Q: What is the target?

A: An acyl carrier protein from Nocardioides. The binder is an antibody Fv, with its heavy chain (HC) and light chain (LC) each numbered sequentially. Every structure and outcome here is a computed prediction, with no binding measurements behind it.

Q: Here are the sequences.

Target: MQDRVEQIVREFVARVKPEAGEVAVETPLYADGVGLDSLEAAELSAVLEDEFGTDPFQGETMPETLSDIVSFYATA

Starting binder: VH: QVQLQQSGPELVKPGVSVKISCKASGYTFTDHLMYWVKQRPGQGLEWIGWIIPRSGVTKYNEKFKGKATLTADTSSSTASMQLSSLTSEDSAVYFCARLDDDGAQYWGQGTSVTVSS VL: DIVLTQSPASLAVSLGQRATISCRASESIEVNFLSSLNWYQQKPGQPPKLLIYRLSILESGIPARFSGSGSRTDFTLTINPVEADDVATYYCQQIGVSTYTFGSGTKLEIK

This is the structural model for those sequences.
Amino acid sequence: MQDRVEQIVREFVARVKPEAGEVAVETPLYADGVGLDSLEAAELSAVLEDEFGTDPFQGETMPETLSDIVSFYATA
Amino acid sequence: QVQLQQSGPELVKPGVSVKISCKASGYTFTDHLMYWVKQRPGQGLEWIGWIIPRSGVTKYNEKFKGKATLTADTSSSTASMQLSSLTSEDSAVYFCARLDDDGAQYWGQGTSVTVSS
Amino acid sequence: DIVLTQSPASLAVSLGQRATISCRASESIEVNFLSSLNWYQQKPGQPPKLLIYRLSILESGIPARFSGSGSRTDFTLTINPVEADDVATYYCQQIGVSTYTFGSGTKLEIK
Repeated sequence: MQDRVEQIVREFVARVKPEAGEVAVETPLYADGVGLDSLEAAELSAVLEDEFGTDPFQGETMPETLSDIVSFYATA
Repeated sequence: QVQLQQSGPELVKPGVSVKISCKASGYTFTDHLMYWVKQRPGQGLEWIGWIIPRSGVTKYNEKFKGKATLTADTSSSTASMQLSSLTSEDSAVYFCARLDDDGAQYWGQGTSVTVSS
Repeated sequence: DIVLTQSPASLAVSLGQRATISCRASESIEVNFLSSLNWYQQKPGQPPKLLIYRLSILESGIPARFSGSGSRTDFTLTINPVEADDVATYYCQQIGVSTYTFGSGTKLEIK
């Protein structure tokens, strides 16, 4: 499960940010790291919901790193 | 000049489907999310869903899943919304808008859909 | 889902006076590049017009008599002074990554 979540997010990042290289689980997703913009964050939200049935971007706390997304699905 | 031109008014019978178009000009269609809003007469604004034109990825308000289907044709810079199984509750004005980090600055003129009983 | 409740539902204000419109969110909103609180003006027969984005930033061409403020769950649009052209319905809007919610609306009239 955790490996599949990491794979989906890393494949997404490779598609939209090919210059980012391999994304460490603690690397920030946005401007201070990978550099995802708001459009790319919206797309990732939809991709994750389609794959796993729930969306880590819904609610008050935004995932900041790949590990935050992995943790979301580990507790879901 | 950014412009969103919507298709004309629709008068339809219950149970059929309708497709509303929103043609974009004056910007790179694939760089921005297209947002759809419903407004019933005398009522407030209700978001329907959005589409990312370059990938076709969509997200819907739960209230509109199964009712609305969003598509985008990048070759014609046109976003479309299909409304299915129309009822009187679907009689409304429907807007497309370009959604940016700074909100929706650019809106279509609205398309009136009237479902006759 | 965030619910945005506006108050009052309708408001009548004399020309030259201050109008204050409240927007309360069911959950705390943090304004950042992924999440925003916006305000729109809508006149009958027209699409909504963006007034304020990211809580307090005026959209280009919007007069300075419009201002936005607030934090967490409580947000305010202020129009001071009110002019005849301000007769409209006003909506707050929360933009998040996955959902985009409008407030219930406040109709402003001149008395």

Where is the site?

A: It centres on the target's largely helical, acid-rich stretch from S38 to D50, along with Y30, D37, D55, F57, Q58 and M62.

Q: HC H32Y + LC V31I + LC L55T: keep or toss, binding-wise?

A: Either; predicted binding is about the same. HC H32 grazes target L39, whereas the tyrosine makes no lasting contact. Neither LC position engages the target before or after. The starting design remains the running best.

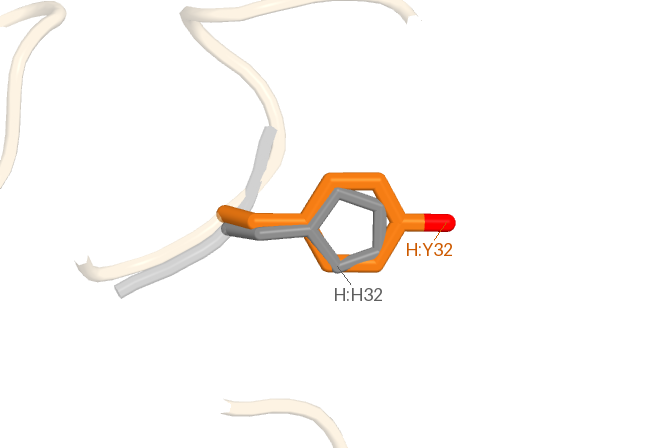
HC H32Y, with no target residue near enough to draw; close-ups show old side chains in gray, new ones in orange and target residues in blue. Throughout, dashed lines are the polar contacts of just the one model drawn; only those that persist from model to model count as bonds in the text.

Q: In what direction, if any, would HC R54L + HC K59T + LC T99S move binding?

A: Sharply downward in the prediction, with no reliable pose. HC R54 forms a salt bridge with target E43, and HC K59 with target E49 and D55, while LC T99 only brushes target Q58. Removing two positive charges from opposite this acidic surface is the likely cause.

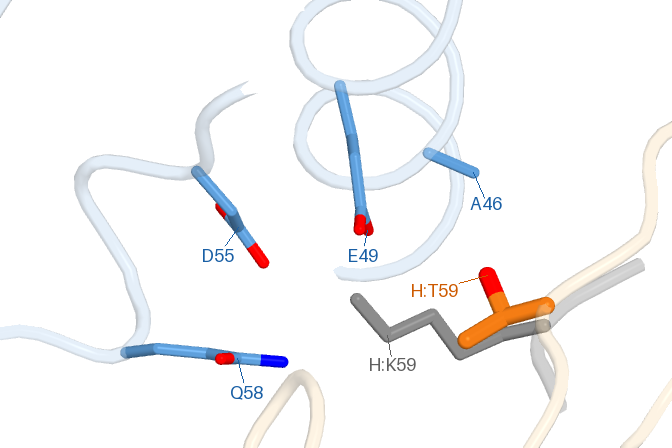
HC K59T with target A46, E49, D55 and Q58.

Q: What consequence does HC A104E + LC V31I have for binding?

A: Predicted binding becomes stronger, and this variant becomes the running best. Neither position, in CDR-H3 and CDR-L1 respectively, holds a steady target contact before or after, so contacts don't explain the gain.

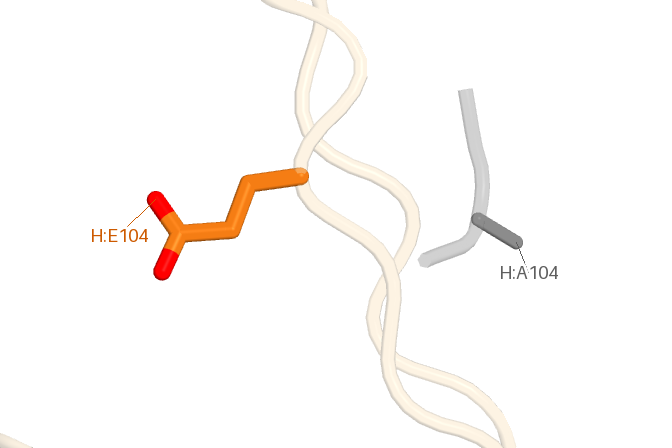
HC A104E, with the old binder laid onto the new pose and no target residue near enough to draw.

Q: Does LC F33N + LC V97I + LC S98L weaken or strengthen binding?

A: It weakens predicted binding greatly, leaving no dependable pose. In the running best, LC F33 lies against target Y30, LC V97 against target A41 and F57, and LC S98 hydrogen-bonds to target D55. Losing an aromatic ring and a hydroxyl while adding bulk to CDR-L3 could each contribute.

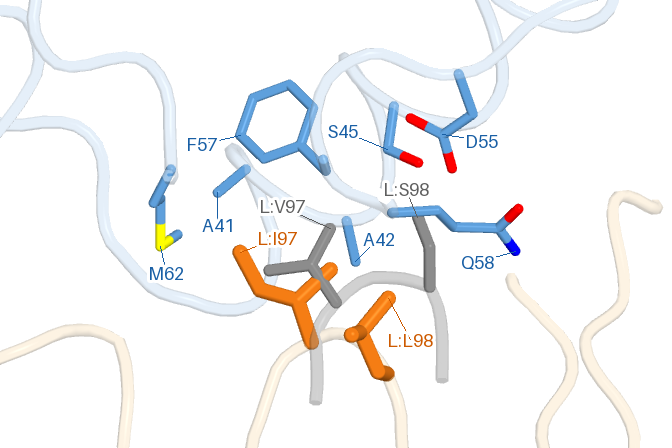
LC V97I + LC S98L with target A41, A42, S45, D55, F57, Q58 and M62.

Q: After LC E30S + LC F33M + LC V97K, does the binder bind more or less avidly?

A: Less avidly, the prediction suggests. LC M33 keeps target Y30 and adds S38 and M62, while neighbouring LC L34 shifts from target Y30 to A41 and F57. LC K97 keeps target F57 but loses A41, and its charge probably suits this hydrophobic patch poorly. LC position 30 stays peripheral.

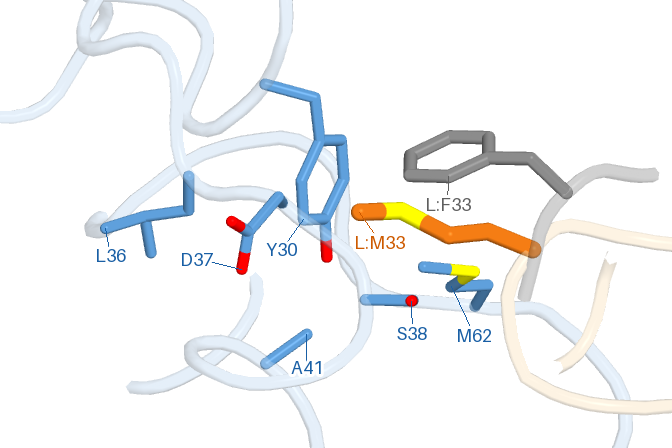
LC F33M with target Y30, L36, D37, S38, A41 and M62.

Q: HC H32Y + HC E104A: keep or toss?

A: Toss; predicted binding worsens. HC Y32 skims target L39 as histidine does, HC position 104 remains out of contact, and HC W50 even gains target A46. Since H32Y appeared earlier in a neutral variant, the glutamate may be helping indirectly, though neither substitution is isolated.

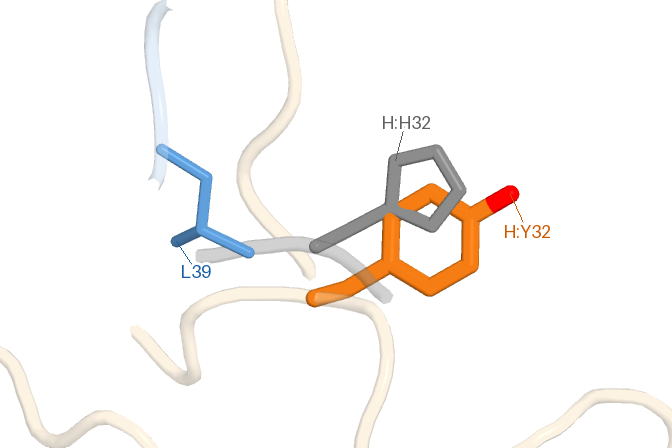
HC H32Y with target L39.

Q: Which way, if any, would HC W50V + LC E30T move binding?

A: Downward, as modelled. HC W50 in CDR-H2 covers target A42, and the much smaller valine presumably cannot reach it. Nearby, HC I52 loses target L39, although HC V57 and K59 make new contacts with the helix. LC T30 drops the glutamate's faint contacts with target E60, T61 and M62.

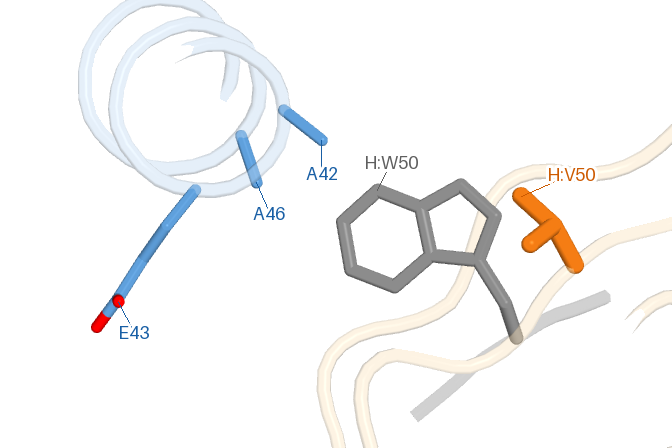
HC W50V with target A42, E43 and A46.

Q: What does HC D31R + LC E30D + LC S98P do to binding?

A: Predicted binding becomes weaker, despite a new salt bridge from HC R31 to target D37. LC P98 meets target Q58 in place of serine's contacts with D55 and F57, and LC V97 loses target A41. Proline may distort CDR-L3. LC D30 still only grazes target E60.

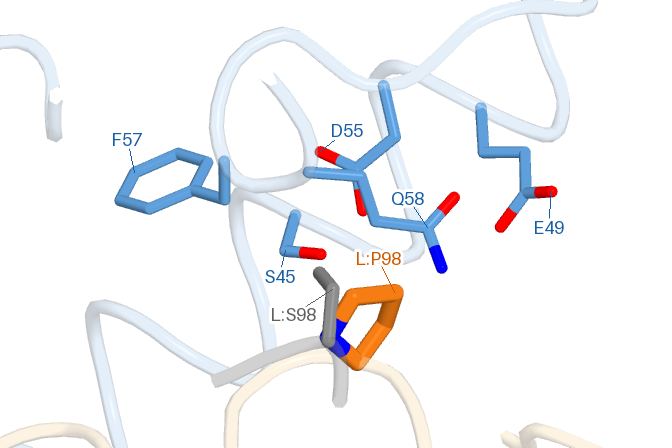
LC S98P with target S45, E49, D55, F57 and Q58.

Q: Does LC F33D + LC S98D strengthen or weaken binding?

A: It weakens it severely in the prediction, and no trustworthy pose emerges. One aspartate replaces the ring against target Y30; the other replaces the hydrogen-bond donor to target D55. Lost packing and repulsion between acids are both plausible.

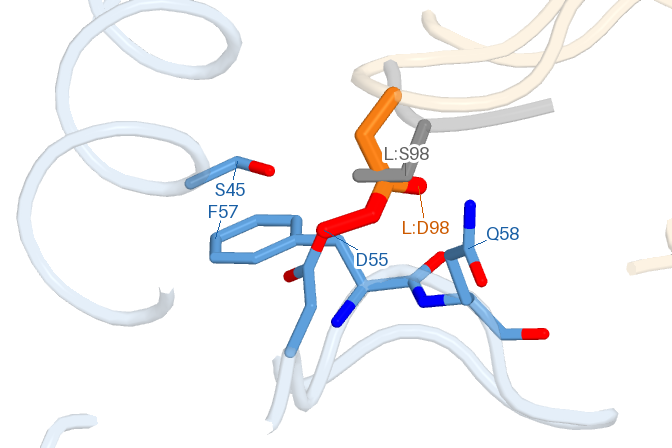
LC S98D with target S45, D55, F57 and Q58.

Q: After HC T58S + LC L34I, is binding more or less avid?

A: Less avid, by prediction. LC I34 touches target Y30, S38 and M62, just as leucine does. HC S58 gives up threonine's marginal contact with target A46, and adjacent HC V57 loses target E43. These small shifts offer no clear explanation.

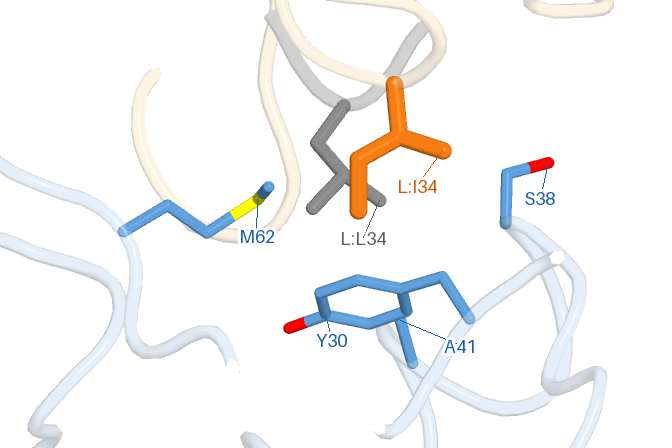
LC L34I with target Y30, S38, A41 and M62.

Q: HC H32Y + HC D101K + LC S98T: keep or toss?

A: Keep; predicted binding improves, making this the running best. HC D101 hydrogen-bonds to target S38; the lysine does so through a backbone bond and also lies along target D37 and L39. Replacing an acid with a base plausibly suits this surface. LC T98 trades target D55 and F57 for S45, while HC Y32 stays marginal. HC L99 takes over target L39 from HC I52, and HC W50 gains target A46.

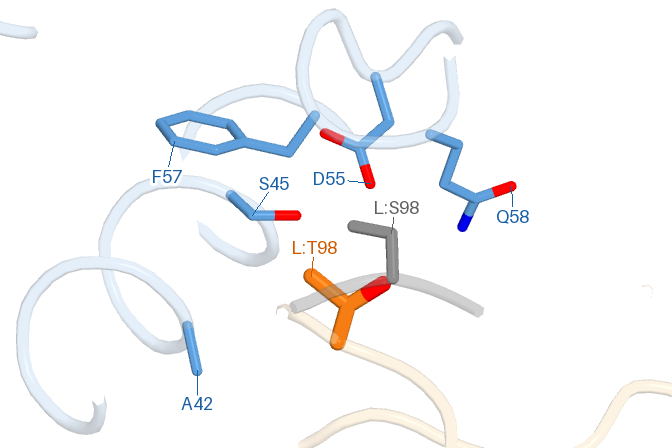
LC S98T with target A42, S45, D55, F57 and Q58.

Q: In what direction, if any, would HC G103L + LC G96T move binding?

A: Upward in the prediction, so both join the running best. Neither glycine engages the target, and afterwards only HC L103 brushes target S38. However, HC K59 gains a hydrogen bond to target S45 and packing against S45 and A46, while LC T98 leaves S45. Replacing flexible glycines may steady the CDR3 loops.

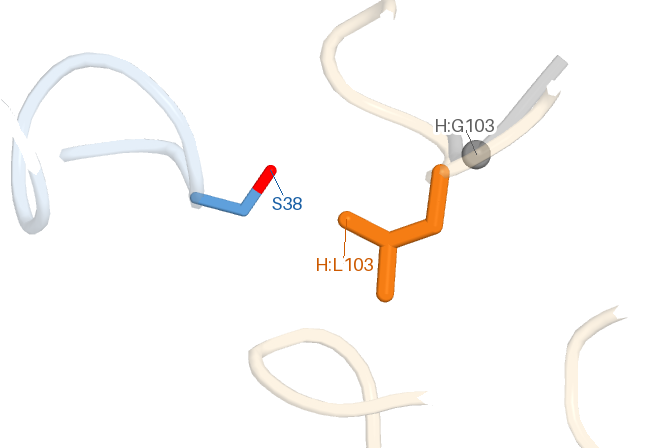
HC G103L with target S38.

Q: What consequence does HC S55D + HC L103E have?

A: Predicted binding becomes much weaker. HC S55 hydrogen-bonds to target E43, whereas aspartate puts a negative charge beside it, probably causing repulsion. HC E103 loses leucine's light touch on target S38. HC W50, L99 and K101 also lose contacts with target A46, L39 and S38, respectively.

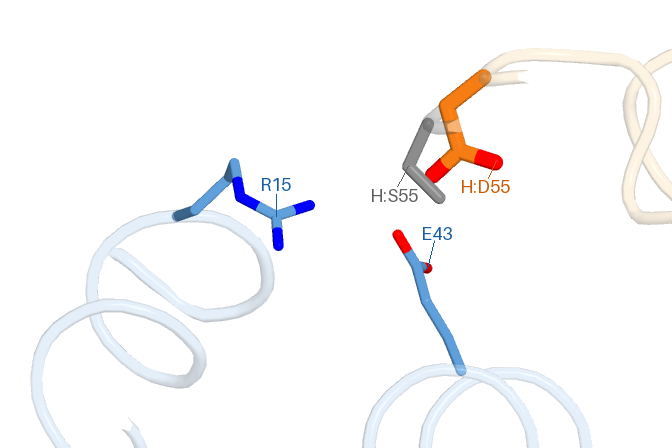
HC S55D with target R15 and E43.

Q: Does HC K101D + LC T98S weaken or strengthen binding?

A: It markedly weakens predicted binding. HC D101 only skims target S38, without lysine's backbone bond or packing on target D37 and L39. LC S98 regains the hydrogen bond to target D55 but loses F57 and Q58, where threonine now rests. HC K59 also loses its bond to target S45. This reversal supports the lysine and threonine as a pair, without separating them.

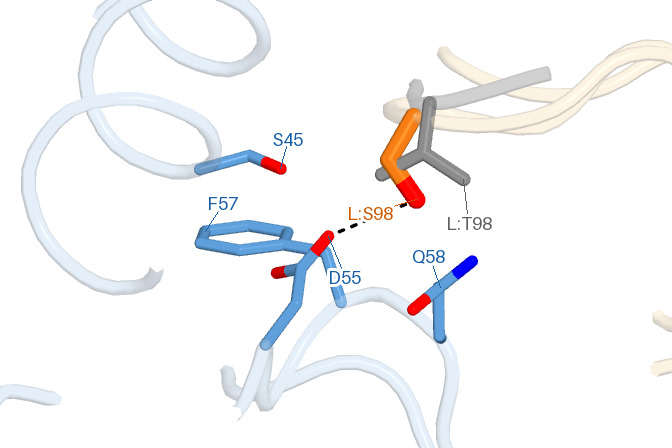
LC T98S with target S45, D55, F57 and Q58.

Q: After HC R54K + HC K59L, does the binder bind more or less avidly?

A: Far less avidly, the prediction indicates. HC K54 stays positive yet loses the salt bridge to target E43, perhaps lacking arginine's reach. HC L59 keeps target A46 but forfeits the bonds to S45, E49 and D55.

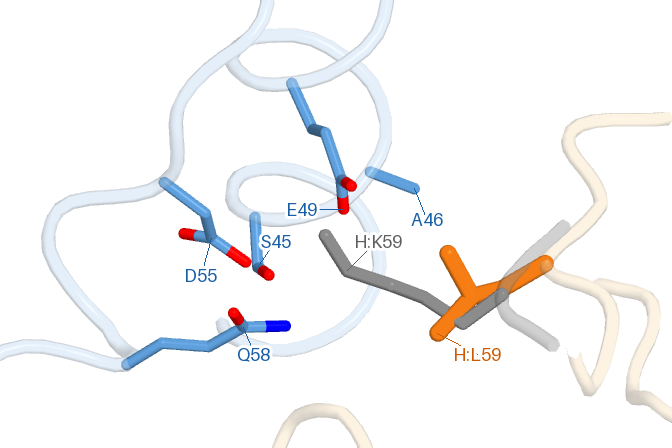
HC K59L with target S45, A46, E49, D55 and Q58.

Q: Which design is best overall?

A: The one carrying HC H32Y + D101K + G103L + A104E and LC V31I + G96T + S98T. Its predicted binding is far better than the starting design's, with a confidently modelled interface.

Final binder: VH: QVQLQQSGPELVKPGVSVKISCKASGYTFTDYLMYWVKQRPGQGLEWIGWIIPRSGVTKYNEKFKGKATLTADTSSSTASMQLSSLTSEDSAVYFCARLDKDLEQYWGQGTSVTVSS VL: DIVLTQSPASLAVSLGQRATISCRASESIEINFLSSLNWYQQKPGQPPKLLIYRLSILESGIPARFSGSGSRTDFTLTINPVEADDVATYYCQQITVTTYTFGSGTKLEIK

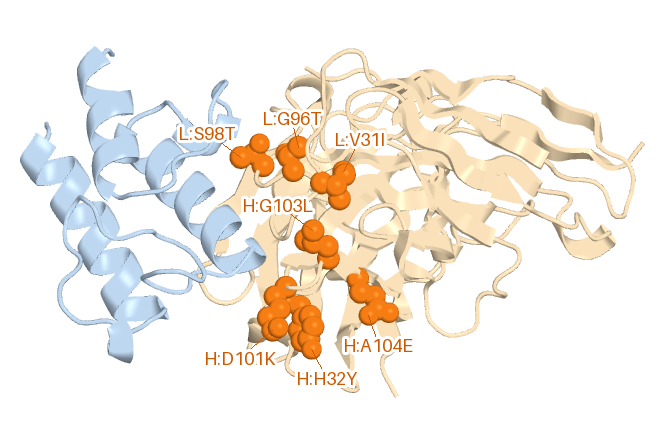
The whole final complex, with the target pale blue, the binder pale orange and side chains that differ from the start as orange spheres.

Q: What does this target want from a binder?

A: The predictions favor bases and hydrogen-bond donors facing its acids: HC R54 and S55 at target E43, HC K59 at target E49 and D55, and HC K101 beside target D37. They favor hydrophobic packing elsewhere: HC W50 over target A42 and A46, HC L33 and L99 at target L39, LC F33 and L34 at target Y30, and compact LC V97 and T98 around target F57. HC L103, HC E104 and LC T96 accompany gains with little or no contact.

They disfavor acids at HC 55 and 101 or LC 33 and 98, losing the CDR-H2 salt bridges, shrinking HC W50, lysine at LC 97 and proline at LC 98. Because substitutions always come in groups here, each single-position preference remains an inference.